# Tuning a nanobody against a Kibdelosporangium ricin B lectin domain

The starting design is a nanobody that sits against its target, a ricin B lectin domain-containing protein from Kibdelosporangium, using all three CDRs and part of its framework. All structures and effects described here are computational predictions for the interface, not measurements.

Target: MRRRILAVTALLLLSLTSTAKADPPSPPTGLAYQGRVAHCATKAGEGLFHQVFVQSCTMQGTNANQYWMLYMLHAPDIYQIRNDRGDGTGRCMEVQDASQKDGAGIRAEPCDPRKFNQMWRVNVYEWQPWAYVAVHSGKCLAYNPSGTVWAIQSTCTSSTRWDPIALRP

Starting nanobody: QVQLVESGGGLVQAGGSLRLSCAASGSISSIYIMGWYRQAPGKERELVAAIILSSGYLYYADSVKGRFTISRDNAKNTVYLQMNSLKPEDTAVYYCAAFPSDRNGFYWGQGTQVTVSS

Predicted starting complex, target first:
């Protein structure tokens, strides 16, 4: 009995941590809209309800609010996007109010693996830039440079893509 | 291409039950999430229930927990929504959606009307 339970637990843990073939992305990175170093996803402070906005990437890696990491929830490609430098303590990107609309804002909220509006599909084996698709709505993480500074969800296009980029000297 | 065909909608009295079906056809090998959405007149479409096919994970909106059950028939790529203890506020057009691995965004069905009379 204990061997079967341990084997099942080990198999489940291996499945949850991804297979060797589906390795997670690089360590915590910046998230640059269309690969542009002027456009990093950035978590705001509590006074702005931890909304995600876009500003110039701090390439020295000194802005902890610009670090994002994918934590797999469901194999092979469903993740939480966590404001995190690798210790697993950060907040997760969430579409505000689980909205189905274009233009809905993105907040970093306490991570909850049961919330569909914190689940994002990312195909990390495709060429960058990647689409970050909100599972609950089918819409993409996006940013309108001619609009407000806020990250939003929007209907997916060839433009609604982001590059994970190194933020270290 | 994926085609989604809903069935099972109709008129039912409050407290009654309906079972919706959604059959997926076409390039279905890439589908790994299916869900039910609903839209009442004048309201935003909302997610009702979903299943992640690879893990078996089930999601339900708070407004339907304990009353609705999503399930699948693996052999037929069909998902069902069993709706029990129906209330007038469940009245809406119900849409099936499928999330394939080979594109971004959903495939949508045509919708089926559910009307719950008091």
């Amino acid at each position: 009995m204990r061997r079967r339970i341990l084997a099942v637990t080990a198999l489940l843990l291996l499945s949850l941590t991804s297979t060797a073939k589906a390795d997670p992305p690089s360590p915590p990175t910046g998230l640059a809209y269309q690969g542009r170093v002027a456009h990093c996803a950035t978590k705001a402070g509590e006074g702005l309800f931890h909304q995600v906005f876009v500003q110039s990437c701090t390439m020295q890696g000194t802005n902890a609010n610009q670090y994002w990491m994918l934590y797999m929830l469901h194999a092979p490609d469903i993740y939480q996007i966590r404001n995190d430098r690798g210790d697993g303590t950060g907040r997760c990107m969430e579409v505000q109010d689980a909205s189905q609309k274009d233009g809905a804002g993105i907040r970093a909220e306490p991570c909850d693996p049961r919330k569909f509006n914190q689940m994002w599909r990312v195909n990390v084996y495709e060429w960058q830039p990647w689409a970050y698709v909100a599972v609950h709505s089918g819409k993409c993480l996006a940013y309108n440079p001619s609009g407000t500074v806020w990250a939003i969800q929007s209907t997916c296009t060839s433009s609604t893509r982001w590059d994970p980029i190194a933020l270290r000297p | 291409q994926v085609q989604l065909v809903e069935s099972g909608g109709g008129l039912v009295q409050a407290g009654g039950s309906l079972r919706l079906s959604c059959a997926a056809s076409g390039s279905i090998s890439s589908i790994y999430i299916m869900g039910w959405y609903r839209q009442a007149p004048g309201k935003e479409r909302e997610l009702v229930a979903a299943i992640i096919l690879s893990s078996g994970y089930l999601y339900y909106a708070d407004s339907v927990k304990g009353r609705f059950t999503i399930s699948r028939d693996n052999a037929k790529n069909t998902v069902y929504l069993q709706m029990n203890s129906l209330k007038p506020e469940d009245t809406a057009v119900y849409y099936c959606a499928a999330f394939p691995s080979d594109r971004n965004g959903f495939y949508w069905g045509q919708g089926t009307q559910v009307t719950v009379s008091s």

Numbering runs sequentially along each chain rather than following an antibody scheme. CDR1 lies over the target's Asp77, Ile78, Arg121 and Val135, while CDR2 gathers around its His74 and Phe116. CDR3 hydrogen-bonds to the target's Arg121 and covers Val133 and the loop from Val135 to Gly138. The nanobody's framework residues Tyr37, Glu44 and Leu47 reach target loops around Gln100, Phe116 and His136.

## Round 1: I33V

Ile33 in CDR1 packs against the target's Ile78 and Val135. Shortening it to valine gives a large predicted gain. Val33 keeps only the Val135 contact, so the contacts alone do not explain the result, though a smaller branched side chain may fit more easily. This variant becomes the current lead.

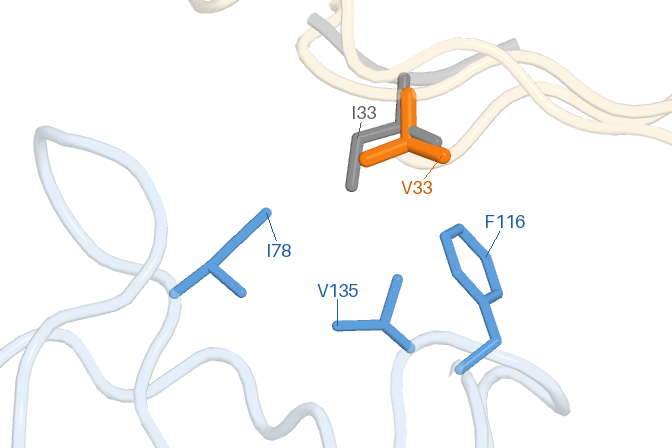
I33V beside target Ile78, Phe116 and Val135, with the old side chain gray, the new one orange and target residues blue. These views use one predicted model apiece and draw its polar contacts as dashes; the discussion ignores those that don't recur across predictions.

## Round 2: Y57F and F106Y

Tyr57 in CDR2 rests on the target's His74, Phe116 and Met119 and hydrogen-bonds to its Arg114 backbone; Phe106 in CDR3 lies on target Ser137 and Gly138. With a hydroxyl removed from one and added to the other, predicted affinity is much lower. Phe57 keeps the packing but loses the hydrogen bond, while Tyr106 bonds to the target's Val135 backbone and leaves Ser137. Either mutation could be responsible.

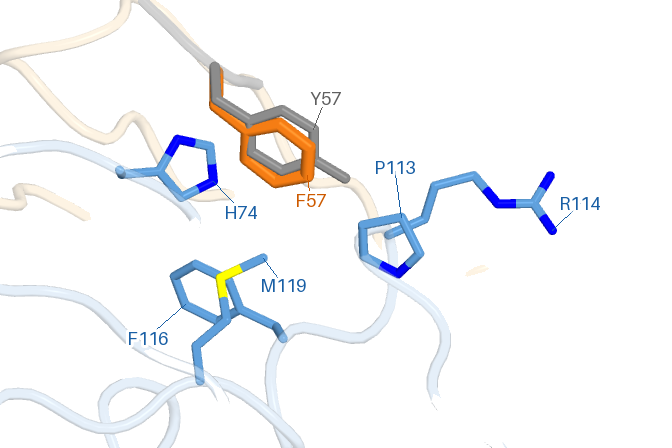
Y57F with target His74, Pro113, Arg114, Phe116 and Met119.

## Round 3: I52N and F106V

Ile52 in CDR2 nestles among the target's His74, Ile78 and Phe116, and Phe106 covers its Ser137 and Gly138. The pair of mutations is expected to reduce affinity sharply. No reliable binding mode emerges. A polar amide may suit that largely hydrophobic patch poorly, and valine may be too short to replace the ring, but the effects cannot be separated.

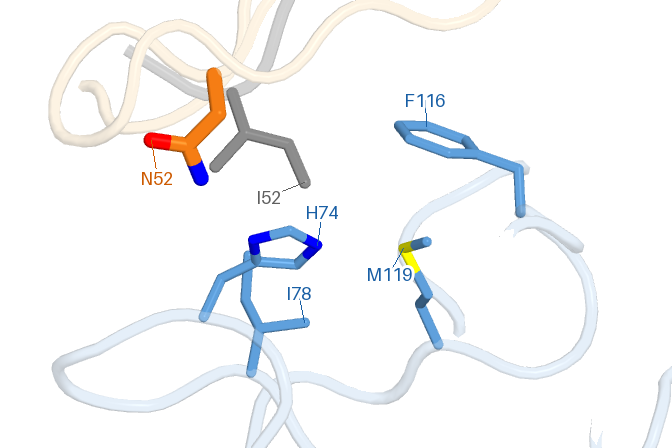
I52N, overlaid on the lead's pose, with target His74, Ile78, Phe116 and Met119.

## Round 4: S55P

Ser55 in CDR2 touches and hydrogen-bonds to the target's His74. Proline here brings a large predicted loss, and the nanobody can no longer be placed with confidence. Proline has no hydroxyl and restricts the backbone, so it probably costs the bond and may distort the loop.

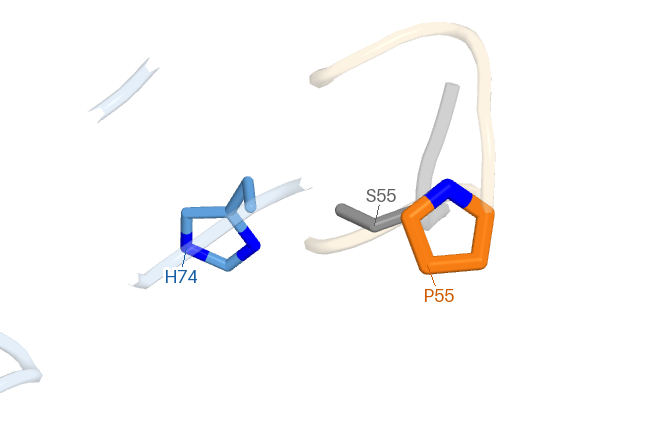
S55P, overlaid on the lead's pose, with target His74.

## Round 5: Y59R and F99L

Tyr59 in CDR2 leans on the target's Phe116, and Phe99 in CDR3 on its Arg121, Val133 and Val135. Replacing both rings leaves predicted affinity far lower. The pose is too uncertain to read contacts from. Lost aromatic packing at either site is a plausible cause.

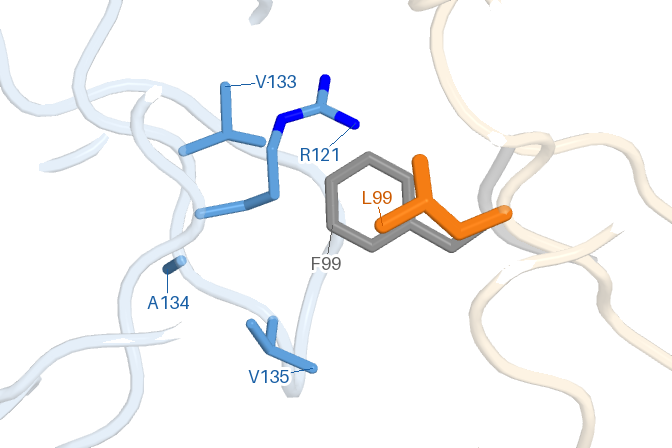
F99L, overlaid on the lead's pose, with target Arg121, Val133, Ala134 and Val135.

## Round 6: F106Y

This time the only change is a hydroxyl on Phe106, the ring over the target's Ser137 and Gly138. The result is a large predicted loss. Tyr106 keeps both contacts and bonds to the target's Val135 backbone, but the nanobody's Tyr32 shifts and its Pro100 loses a backbone hydrogen bond to target Arg121. Accommodating the hydroxyl may displace CDR3. This mutation could account for round 2, leaving the effect of Y57F unknown.

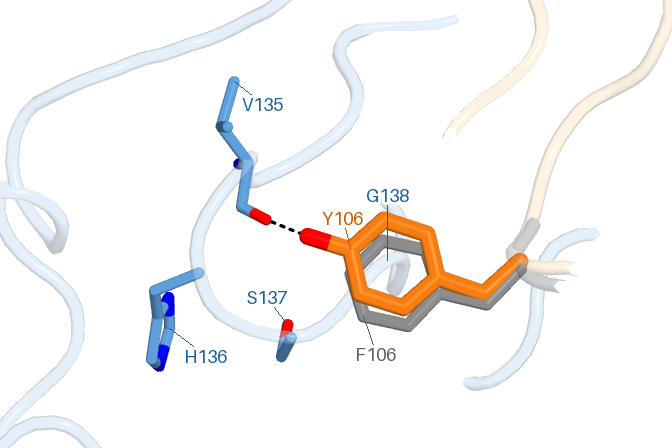
F106Y with target Val135, His136, Ser137 and Gly138.

## Round 7: F106W

Tryptophan now replaces Phe106 against the target's Ser137 and Gly138. It is expected to reduce affinity greatly, and the model finds no dependable pose. Taken with tyrosine, this suggests that the loop leaves little room for anything larger than a phenyl ring.

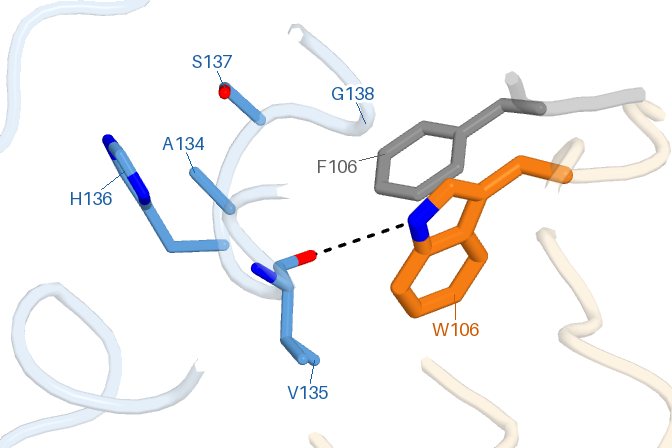
F106W with target Ala134, Val135, His136, Ser137 and Gly138.

## Round 8: F99L and S101R

In CDR3, Phe99 packs on the target's Arg121, Val133 and Val135, while Ser101 bonds to Arg121 through its backbone. Together, leucine and arginine are expected to enhance affinity. Leu99 touches target Val135 and Gly138. Arg101 keeps the backbone bond and forms a salt bridge with target Asp77, despite lying close to the like-charged Arg121. The nanobody's Asn104 also gains a bond to the target's Cys156 backbone.

The salt bridge is an appealing explanation, but neither mutation is tested alone. Leucine's acceptability here casts suspicion on Y59R in round 5. Both mutations join the current lead.

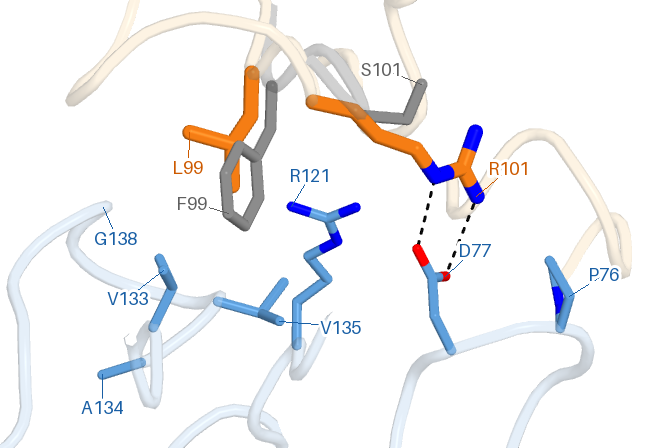
F99L and S101R with target Pro76, Asp77, Arg121, Val133, Ala134, Val135 and Gly138.

## Round 9: G105F

Gly105 in CDR3 only grazes the target's Gly138. With phenylalanine there, predicted affinity is much lower. The ring makes hardly more contact, and the neighbouring Asn104 loses its bond to the target's Cys156 backbone. The loop may rely on a backbone geometry that glycine adopts most easily.

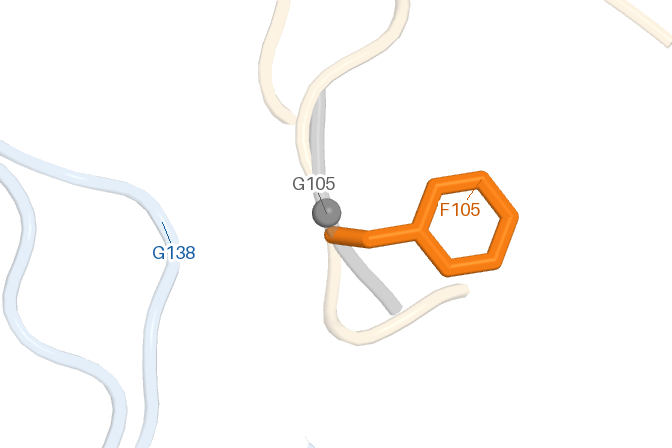
G105F with target Gly138.

## Round 10: A50V

Ala50 in CDR2 sits against the target's Phe116. Enlarging it to valine produces a large predicted loss. Val50 still touches Phe116, while in CDR3 some backbone bonds to target Arg121 appear and some packing disappears. These mixed changes offer no clear explanation, though the branch may crowd Phe116.

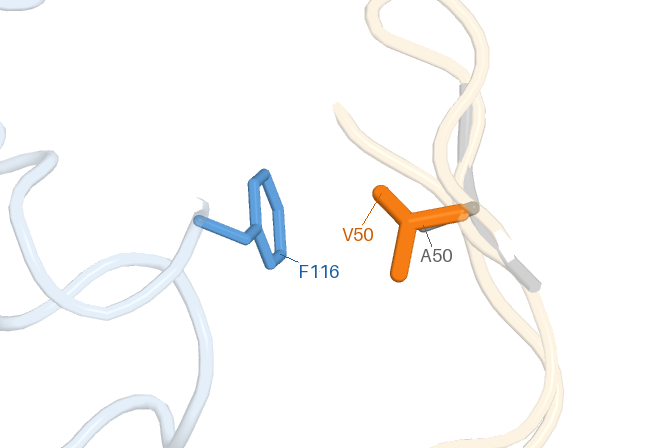
A50V with target Phe116.

## Round 11: Y57R

In the current lead, Tyr57 packs on the target's His74 and Met119 and bonds to its Arg114 backbone. Arginine is expected to reduce affinity substantially. Arg57 retains only the His74 contact, and the nanobody's Tyr59 picks up bonds to target His74 and the Pro113 backbone. These apparently cannot make up for the lost ring and hydroxyl, and a positive charge near Arg114 may add to the cost.

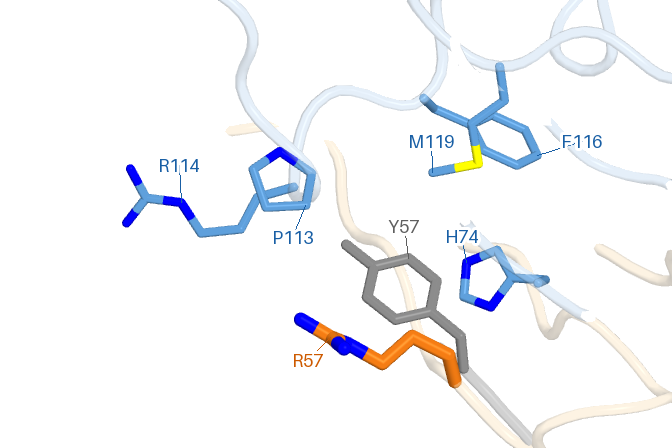
Y57R with target His74, Pro113, Arg114, Phe116 and Met119.

## Round 12: Y32I and L99Y

Tyr32 in CDR1 contacts the target's Ile78 and Arg121, and Leu99 its Val135 and Gly138. Predicted affinity is far lower for the double mutant. Ile32 keeps only Arg121, Tyr99 lies against Arg121 and Val133 instead, and the nanobody's Asn104 loses its bond to target Cys156. The bulkier tyrosine may unsettle CDR3, but Ile32 could also be at fault.

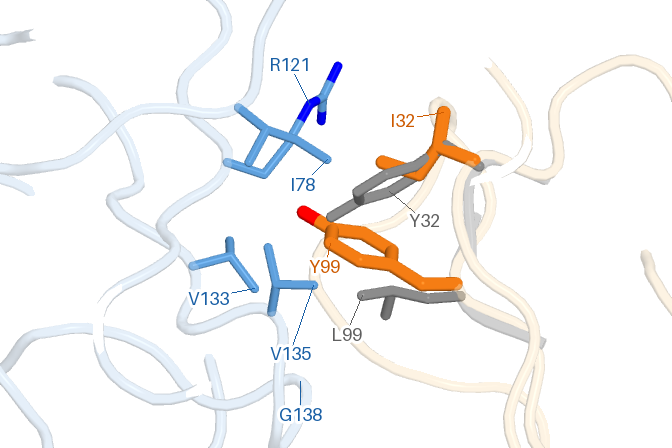
Y32I and L99Y with target Ile78, Arg121, Val133, Val135 and Gly138.

## Round 13: Y32W and S55L

These mutations enlarge Tyr32, on the target's Ile78 and Arg121, and Ser55, the partner of its His74. A large predicted loss follows, with no trustworthy pose. Leucine cannot make serine's side-chain hydrogen bond, and tryptophan may crowd the interface; either might be enough.

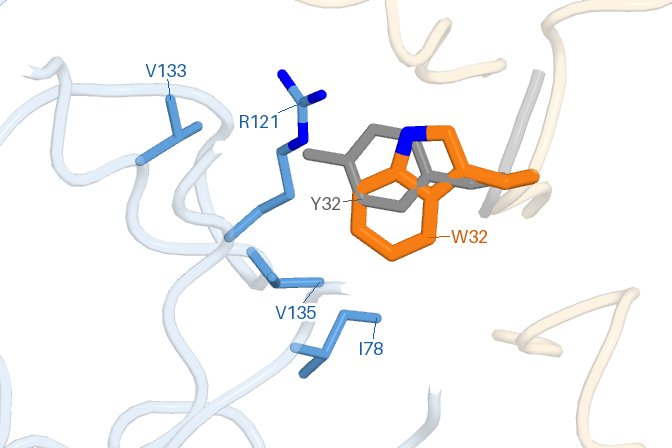
Y32W, overlaid on the lead's pose, with target Ile78, Arg121, Val133 and Val135.

## Round 14: Y32A

Alanine strips Tyr32 of the ring that touches the target's Ile78 and Arg121. Predicted affinity is higher. Ala32 merely brushes Arg121, but its neighbours adjust: Val33 regains target Val135, Leu99 picks up Arg121 and Val133, and Arg101 moves clear of Arg121's positive charge. Removing bulk seems to let the loops settle. The mutation is kept in the current lead.

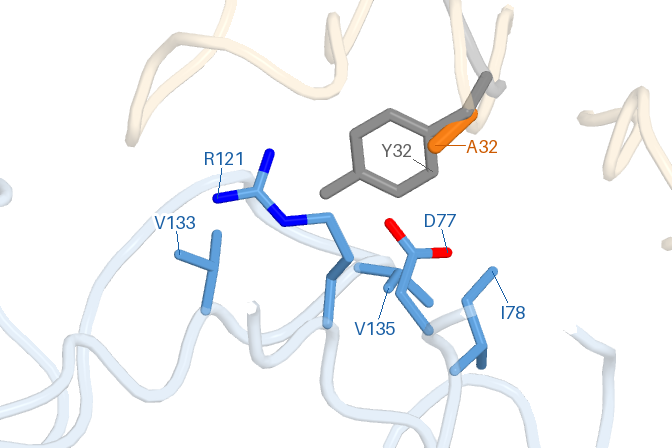
Y32A with target Asp77, Ile78, Arg121, Val133 and Val135.

## Round 15: A32I and S55K

Ala32 has only a glancing contact with the target's Arg121, while Ser55 still bonds to its His74. Isoleucine and lysine together are expected to reduce affinity markedly, and the pose becomes uncertain. Renewed bulk at 32 and the loss of serine at 55 are both plausible causes, and the lead stays unchanged.

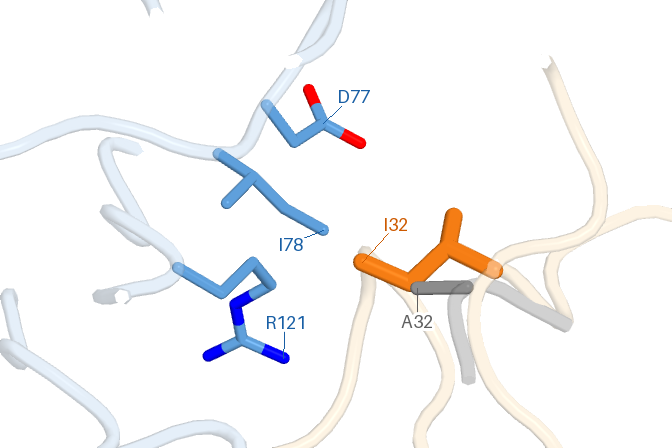
A32I with target Asp77, Ile78 and Arg121.

## The final design and what the target wants

The best design comes from round 14 and carries Y32A, I33V, F99L and S101R. Its modelled interface is confident, and its predicted affinity is much higher than at the start.

Final nanobody: QVQLVESGGGLVQAGGSLRLSCAASGSISSIAVMGWYRQAPGKERELVAAIILSSGYLYYADSVKGRFTISRDNAKNTVYLQMNSLKPEDTAVYYCAALPRDRNGFYWGQGTQVTVSS

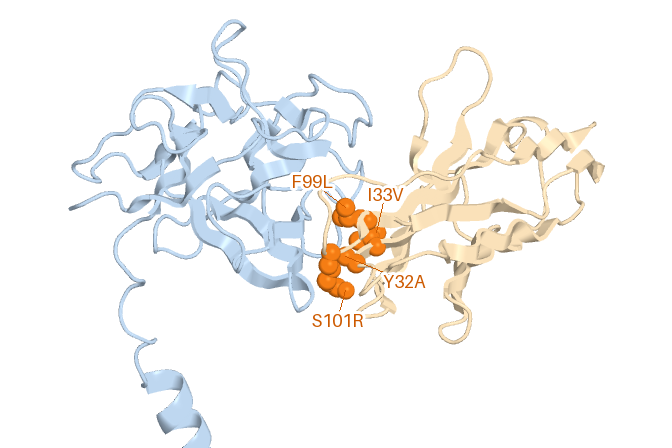
The whole complex, with the target pale blue, the nanobody pale orange and side chains that differ from the start as orange spheres.

The predictions favor compact side chains in CDR1, with alanine at 32 and valine at 33. In CDR2 they favor a small Ala50 against the target's Phe116, a hydroxyl-bearing Ser55 at its His74, and Tyr57 spanning both. Hydrophobic Ile52 and aromatic Tyr59 also seem worth keeping, though neither is changed alone.

In CDR3, the favored pairing is Leu99 on the target's Val133 and Val135 with a positive Arg101 at its Asp77. Backbone groups and Asn104 hold target Arg121, Gly105 probably preserves the loop's shape, and the plain ring of Phe106 covers target residues 136 to 138. Framework Tyr37, Glu44 and Leu47 remain in contact but are untested.

The predictions argue against added bulk at nanobody positions 50, 105 and 106, proline at 55, and arginine at 57. An extra hydrogen bond or a larger side chain seems to offer little on this surface if it disturbs how the loops sit.